# Side-chain substitutions in a nanobody against a Toprim domain protein

The target was a Toprim domain-containing protein from *Aneurinibacillus*, possibly a single domain of it. Its site combined charged and hydrophobic residues on helices with neighboring loops, including a largely nonpolar C-terminal stretch.

Target sequence: MGKVIIVEGKTDKKRLEKVIAEPVEIICTHGTLSTGKLEDIYHRTGDCDVYIFVDEDASGKKLRSQLKHEFPNAYHLYTRRSYTEIARTPYEYLMKILRDAHIEVNEAVIL

Starting nanobody: QVQLQESGGGLVQAGGSLRLSCAASGTISSDAIMGWYRQAPGKERELVASIFDDGATLYADSVKGRFTISRDNAKNTVYLQMNSLKPEDTAVYYCAVINFGRRRPGEYYTYWGQGTQVTVSS

Co-folded model of the target and the binder:
Amino acid sequence: MGKVIIVEGKTDKKRLEKVIAEPVEIICTHGTLSTGKLEDIYHRTGDCDVYIFVDEDASGKKLRSQLKHEFPNAYHLYTRRSYTEIARTPYEYLMKILRDAHIEVNEAVIL
Amino acid sequence: QVQLQESGGGLVQAGGSLRLSCAASGTISSDAIMGWYRQAPGKERELVASIFDDGATLYADSVKGRFTISRDNAKNTVYLQMNSLKPEDTAVYYCAVINFGRRRPGEYYTYWGQGTQVTVSS
Repeated sequence: MGKVIIVEGKTDKKRLEKVIAEPVEIICTHGTLSTGKLEDIYHRTGDCDVYIFVDEDASGKKLRSQLKHEFPNAYHLYTRRSYTEIARTPYEYLMKILRDAHIEVNEAVIL
Repeated sequence: QVQLQESGGGLVQAGGSLRLSCAASGTISSDAIMGWYRQAPGKERELVASIFDDGATLYADSVKGRFTISRDNAKNTVYLQMNSLKPEDTAVYYCAVINFGRRRPGEYYTYWGQGTQVTVSS
């Protein structure tokens, strides 16, 4: 079973790619979700497990709400409110979030 | 491929300081992670410190506040400043570079140095 993580932007994607140690497609929404973007994301997710991991600011919460309606069976990942953004979340904490969601993490940086 | 050369190890009295260096050569990705590991006799190799391309750092709890990792990207060199050394820090210290693959998501390759001995006497 494949895995897909939906994030807001390229910075989030790049940050997660450094700590993920299995094949995971990371899709960036790049702002407002149009019907065309949602259809594209839906087709790319296929039979994969879908994870929604967006920032804990106002735009991220709005985006998460839209994605919940489109992907009702998705798993939801959250950073701490004090960090707010994936980009400001310490790598140690990102790895914890991913590991708790059963996504393999880069053992070379965590042991 | 990547070759790693550690230096700076040696014998030091407890409370002393050492600075380790590791020069990396070969094909090193711009987003590579660099780090230091150590292995004491009879123990498994453990992470000491990592430094990411954006400057973020990660430390083992046992060395926080005493050790500082840094890197010089122009020289592809990573350093470990070790202060307030304790006999428990005695180990072989290994440099590591993690390159990320470009063909598949989640693909990475770890390269190891030969190690440098650090011995802290009481």

All structures and binding effects described here were predicted by computation, not measured experimentally. Each mutant was made from and compared with the baseline, the best design up to that point. Numbering is sequential along each chain, and residues belong to the nanobody unless marked as the target's. CDR1, CDR2 and CDR3 are the nanobody's variable loops.

## Mutant 1

Phe52Leu/Asp53Phe/Ala56Ile was predicted to impair binding severely. In the baseline's CDR2, Phe52 lay against target Lys18 and Tyr91, Asp53 formed a salt bridge with that lysine, and Ala56 met that tyrosine. The mutant could not be placed reliably, perhaps because it lost charge pairing and shape fit together.

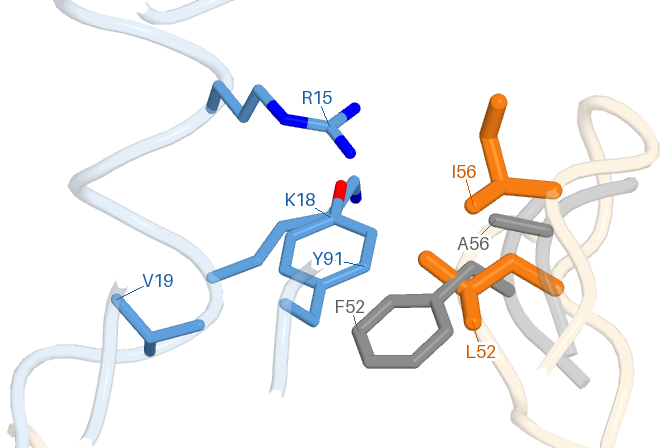
Phe52Leu and Ala56Ile near target Lys18 and Tyr91, with old side chains gray, new ones orange and target residues blue. Only one of the repeated predictions is pictured each time, with dashes for its possible hydrogen bonds; the description keeps to bonds found in a majority of the models.

## Mutant 2

Leu58Val/Phe100Leu ranked lower. The smaller side chains still reached target Glu92 from CDR2 and target Lys18 from CDR3, and Val58 added target Ile110. Ile98 lost target Ala108, but other contacts formed, so the cause was unclear.

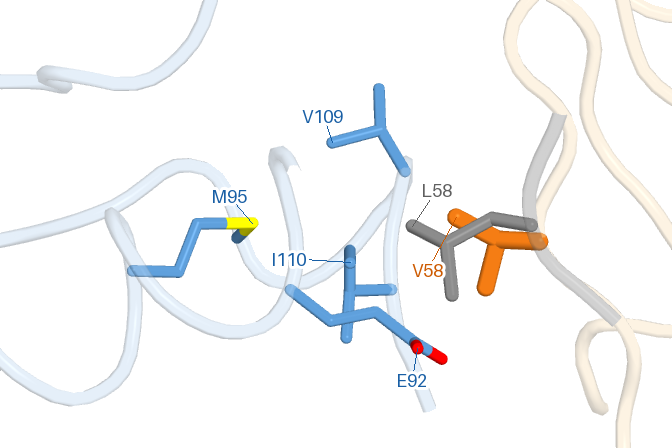
Leu58Val near target Glu92 and Ile110.

## Mutant 3

Leu58Ile/Pro105Ile/Tyr108Phe was computed to be favorable and became the baseline. In CDR3, Pro105 had only grazed the surface, whereas Ile105 nestled against target Glu17, Ile20, Val24 and Ile26. Positions 58 and 108 kept their partners, while Leu47 and Ser50 gained hydrogen bonds to the target's C-terminal backbone. Added nonpolar burial plausibly helped, although no substitution was tested alone.

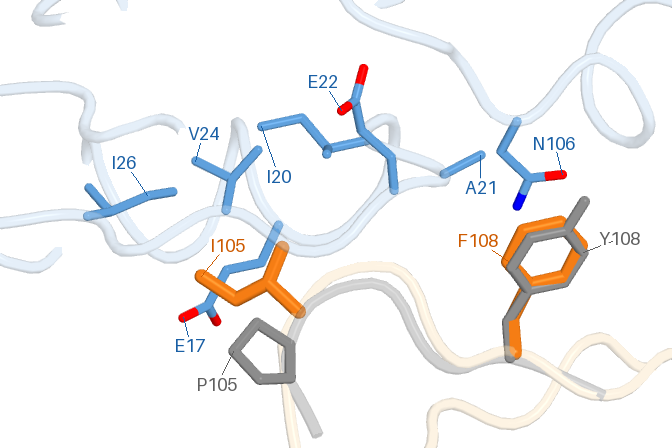
Tyr108Phe and Pro105Ile near target Glu17, Ile20, Ala21 and Asn106.

## Mutant 4

Predicted binding was greatly reduced by Phe52Ser/Phe100Tyr. Both phenylalanines had rested against target Lys18, whose long hydrocarbon stem suits aromatic rings. No dependable complex emerged, possibly because the small, polar serine could not replace a ring.

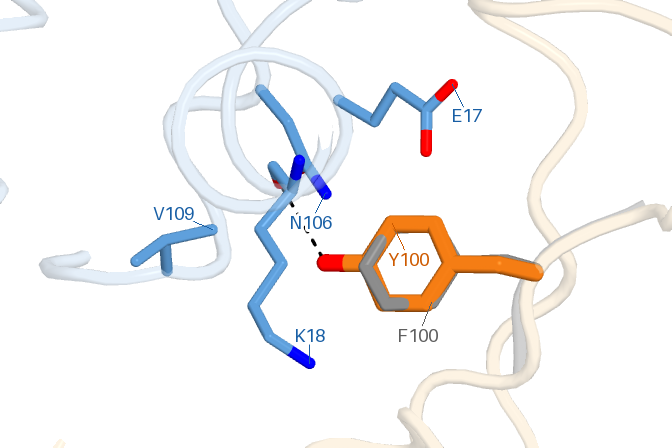
Phe100Tyr near target Glu17 and Lys18.

## Mutant 5

Asp31Leu/Asp54Asn/Phe108Leu ranked far lower. Asp31 in CDR1 had made a backbone hydrogen bond to target Lys18, Asp54 had engaged target Arg15 and Tyr91, and Phe108 had covered target Ala21 and Asn106. The mutant's placement was uncertain. Neutral asparagine cannot preserve a salt bridge to arginine, which may have contributed.

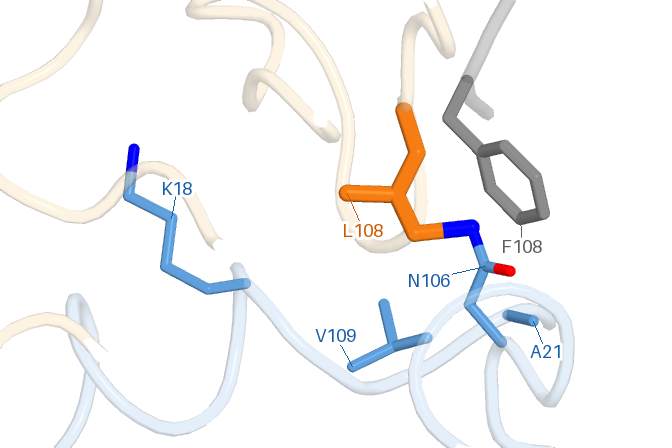
Phe108Leu near target Ala21 and Asn106.

## Mutant 6

Ser50Val/Tyr59Trp/Gly101Asn was predicted to improve binding and was carried forward. Position 50 in CDR2 exchanged a hydrogen bond to the backbone of target Val109 for a glancing contact, and Ile105 lost target Val24. Positions 59 and 101 had no persistent partners before or after. The contacts did not explain the gain.

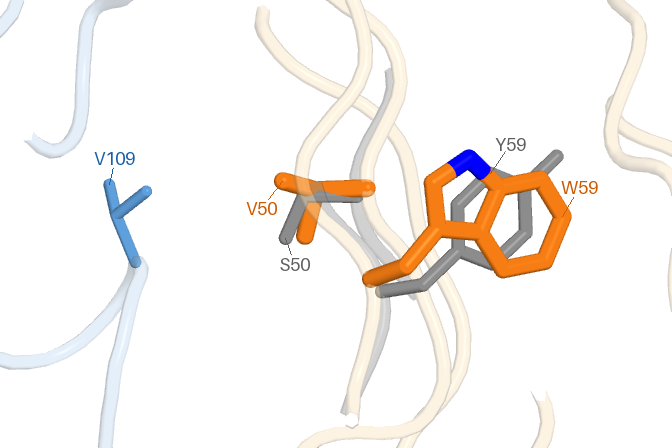
Ser50Val and Tyr59Trp with target Val109.

## Mutant 7

Ile58Leu/Ile105Gly/Gly106Thr was computed to be strongly unfavorable. Leu58 retained target Glu92, but Gly105 gave up the isoleucine's contacts with target Glu17, Ile20 and Ile26. Thr106 reached target Ile20, apparently without compensating. Glycine may have both removed buried surface and loosened CDR3.

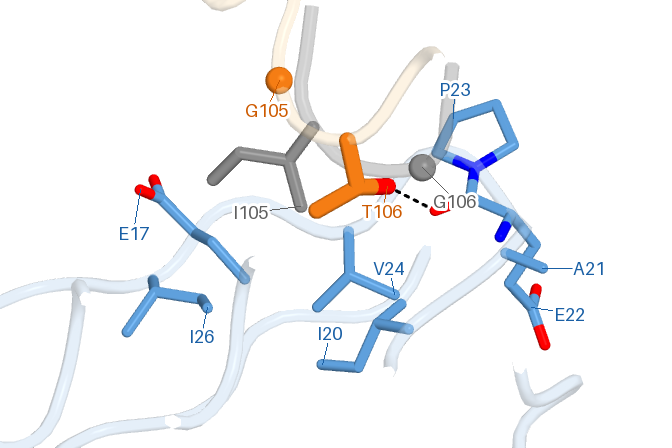
Ile105Gly and Gly106Thr near target Glu17, Ile20 and Ile26.

## Mutant 8

With Asp31Ser/Asp54Gly/Ile105Val, predicted binding was sharply reduced. Asp31 had only brushed target Lys18, so likelier causes were removal of the Asp54 carboxylate that paired with target Arg15 and shortening of Ile105. The mutant had no trustworthy bound arrangement.

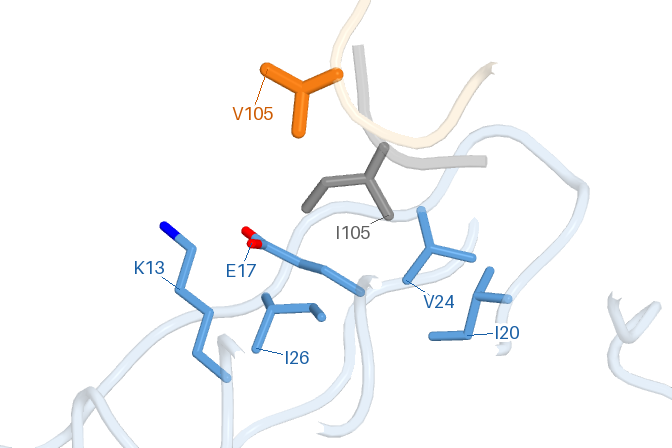
Ile105Val, laid onto the earlier design's pose, near target Glu17, Ile20 and Ile26.

## Mutant 9

Val50Ser/Ala56Gly/Phe108Tyr left predicted binding essentially unchanged and was not kept. Ser50 recovered its hydrogen bond to the backbone of target Val109, and Tyr108 formed one with target Asn106 but lost target Ala21. Gly56 scarcely reached target Tyr91. Polar gains may have offset packing losses.

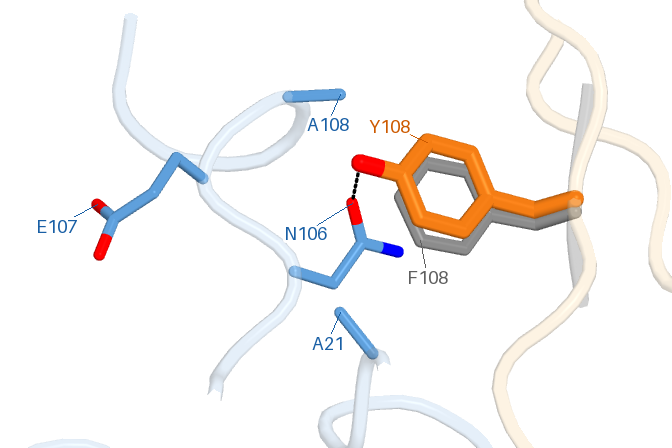
Phe108Tyr near target Ala21 and Asn106.

## Mutant 10

Asp31Ala/Asp54Gly/Phe108Leu ranked much lower. The nanobody adopted a different pose, with Ala31 skimming target Lys13 and Leu108 lying on target Pro23 instead of target Ala21 and Asn106. Gly54 had no lasting partner. The shift suggested that the replaced side chains had helped to orient the binder.

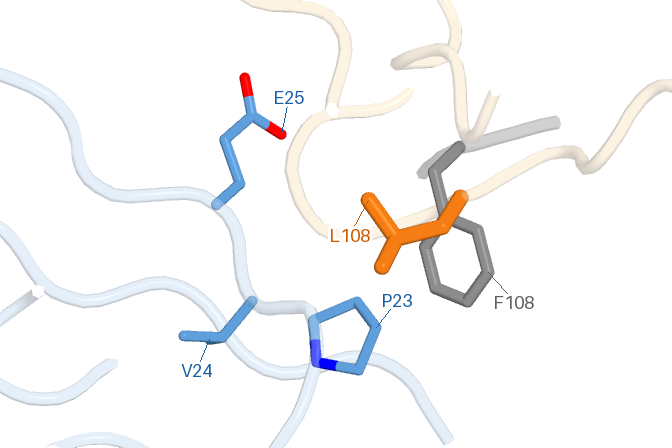
Phe108Leu near target Pro23, with the old binder laid onto the new pose.

## Mutant 11

Phe100Asn/Tyr109Lys ranked higher and became the baseline. Asn100 left target Lys18 and only brushed target Glu17, while position 109, also in CDR3, remained without a steady partner. Phe108 now met target Lys18, Phe52 gained target Val19, and Asp54 settled against target Tyr91, although Ile105 lost target Ile20 and Ile26. Any benefit may therefore have come indirectly, through repacking.

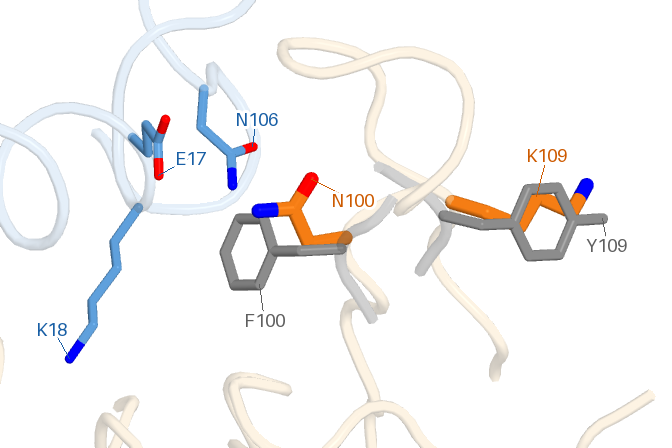
Phe100Asn and Tyr109Lys with target Glu17, Lys18 and Asn106.

## Mutant 12

Phe52Tyr/Asp54Asn/Ile105Thr was predicted to impair binding greatly. Asp54 had formed salt bridges with target Arg15 and Lys18, beside the contact of Phe52 with target Val19, and Ile105 had met target Glu17. No reliable pose was found. Lost charge or poorly accommodated hydroxyl groups could have been responsible.

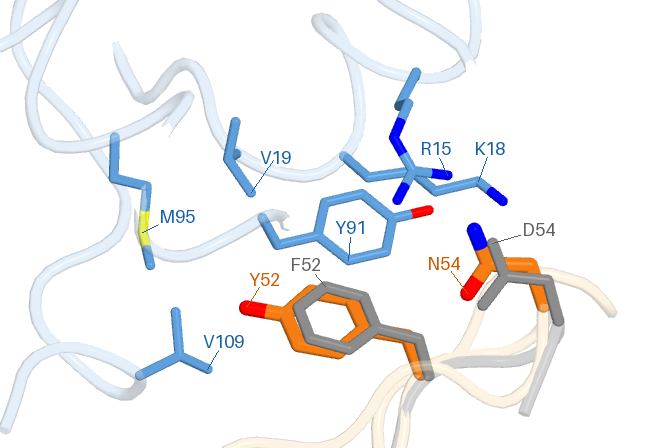
Phe52Tyr and Asp54Asn, laid onto the earlier design's pose, near target Arg15, Lys18 and Tyr91.

## Mutant 13

Predicted binding was much reduced for Phe52Thr/Asp53Leu/Thr110Ser. Thr110 in CDR3 had been marginal to target Ala108, whereas Phe52 and Asp53 had supplied a ring and a countercharge for target Lys18. Their joint removal probably explained why no convincing complex was obtained.

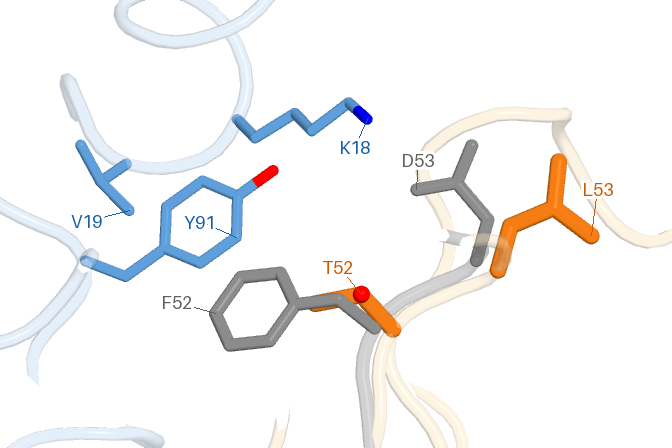
Phe52Thr and Asp53Leu, laid onto the earlier design's pose, near target Lys18, Val19 and Tyr91.

## Mutant 14

Ile33Tyr/Ala56Phe/Phe108Ile was computed to be highly unfavorable. Ile33 in CDR1 had fitted against target Val109, and Ala56 against target Tyr91. Large rings may have crowded both places while position 108 lost its broad aromatic face, but the pose was too uncertain to tell.

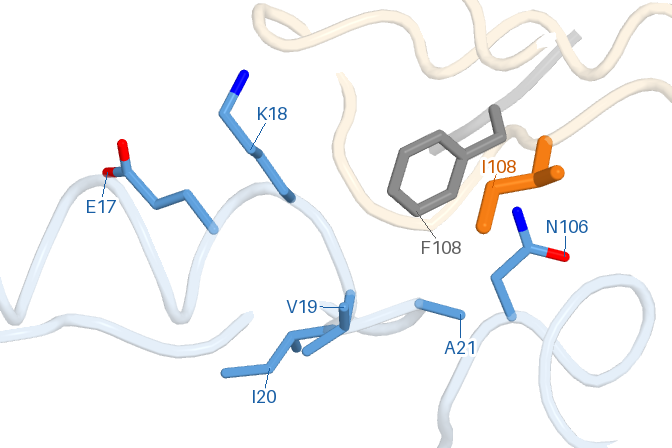
Phe108Ile near target Lys18, Val19, Ala21 and Asn106.

## Mutant 15

Val50Ile/Phe52Tyr/Phe108Asn ranked far below the baseline. Ile50 kept target Val109, but Tyr52 retained only target Tyr91, and Asn108 traded its packing for a hydrogen bond to the backbone of target Ala21. Both positions thus released target Lys18 and Val19, a loss that new contacts, including Arg102 with target Glu17, apparently could not repay.

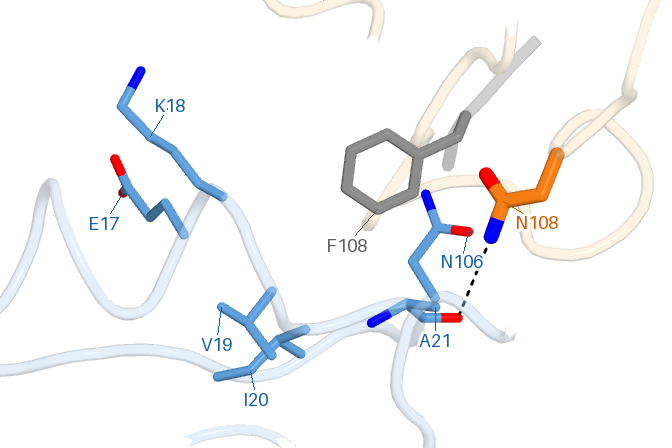
Phe108Asn near target Lys18, Val19 and Ala21.

## Mutant 16

Phe52Leu/Trp59Phe/Phe108Trp was predicted to impair binding markedly. Trp59 in CDR2 had only grazed target Leu111, while both phenylalanines had adjoined target Lys18 and Val19. The mutant could not be positioned with confidence, suggesting that this patch required a particular shape as well as hydrophobicity.

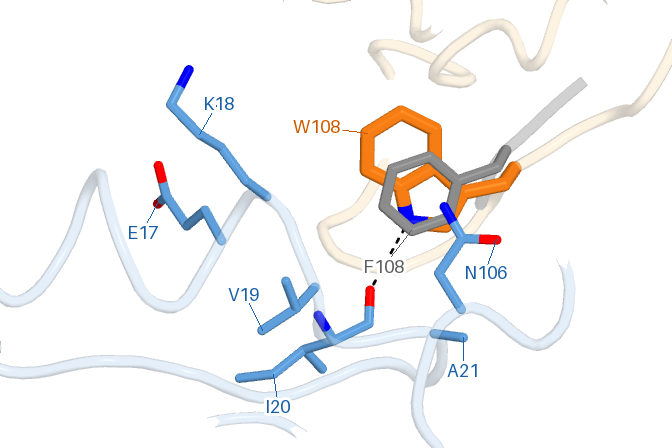
Phe108Trp near target Lys18, Val19 and Asn106.

## Mutant 17

For Asp53Leu/Ile58Asn/Ile98Leu, predicted binding was severely reduced. The substitutions removed a charge paired with target Lys18, made polar a side chain that had touched target Glu92 and Leu111, and reshaped the CDR3 residue beside target Ala108. Without a credible pose, any of them could have been responsible.

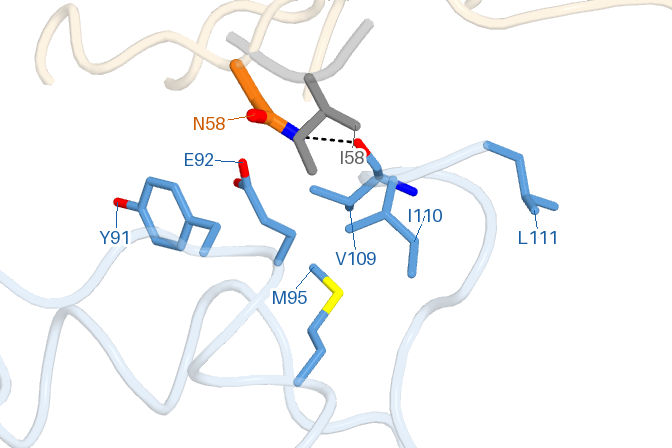
Ile58Asn near target Glu92 and Leu111.

## Mutant 18

Ala56Leu/Ile98Gln/Phe108Tyr was computed to be very unfavorable, and its bound geometry remained unresolved. Tyr108 had been tolerated in mutant 9, albeit in another background. Suspicion therefore fell more on added bulk beside target Tyr91 or a polar glutamine beside target Ala108.

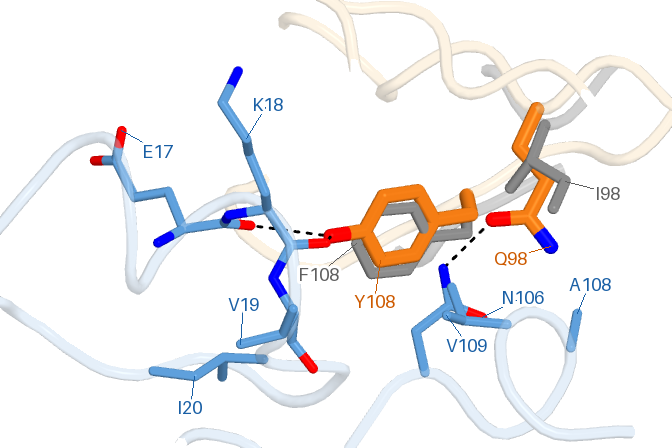
Phe108Tyr and Ile98Gln near target Lys18, Asn106 and Ala108.

## Mutant 19

Ala56Gly/Asn100Pro ranked about level with the baseline, which was retained. Gly56 made only slight contact with target Tyr91, and Pro100 lost a marginal one with target Glu17. Gains by Ile58 and Ile98 may have balanced losses by Ile33, Tyr37 and Leu47 along the target's C-terminal stretch.

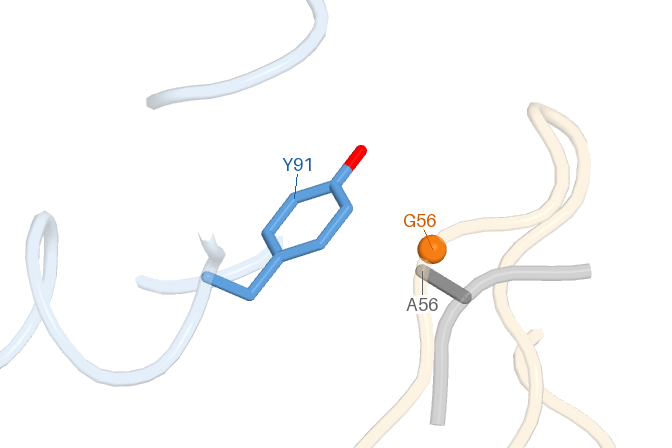
Ala56Gly beside target Tyr91.

## What the predictions favored

Mutant 11 was the best design and ranked far higher than the start, with a confidently predicted interface. It carried Ser50Val/Leu58Ile/Tyr59Trp/Phe100Asn/Gly101Asn/Pro105Ile/Tyr108Phe/Tyr109Lys.

Final nanobody: QVQLQESGGGLVQAGGSLRLSCAASGTISSDAIMGWYRQAPGKERELVAVIFDDGATIWADSVKGRFTISRDNAKNTVYLQMNSLKPEDTAVYYCAVINNNRRRIGEFKTYWGQGTQVTVSS

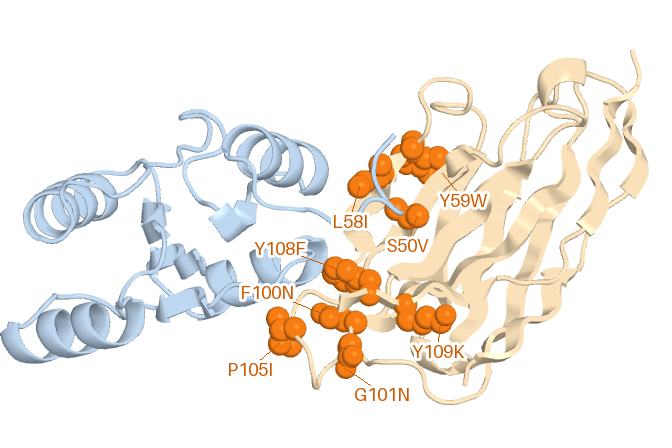
The final complex, with the target pale blue, the binder pale orange and side chains that differ from the start as orange spheres.

The predictions favored aspartates at 53 and 54 facing the basic patch of target Arg15 and Lys18, with phenylalanines at 52 and 108 against target Lys18 and Val19. Tyrosine at 108 was tolerated in one setting. They also favored a small residue at 56 beside target Tyr91, and isoleucine at 105. Aliphatic side chains at 33, 47, 50, 58 and 98 covered the target's C-terminal stretch, where framework Tyr37 hydrogen-bonded to the backbone. Position 100 needed no ring.

Because substitutions always came in groups, these preferences remained inferences. The changes to avoid, as far as the predictions showed, were neutralizing either aspartate, replacing Phe52, enlarging Ala56, trimming Ile105, and putting an aliphatic residue, asparagine or tryptophan at 108.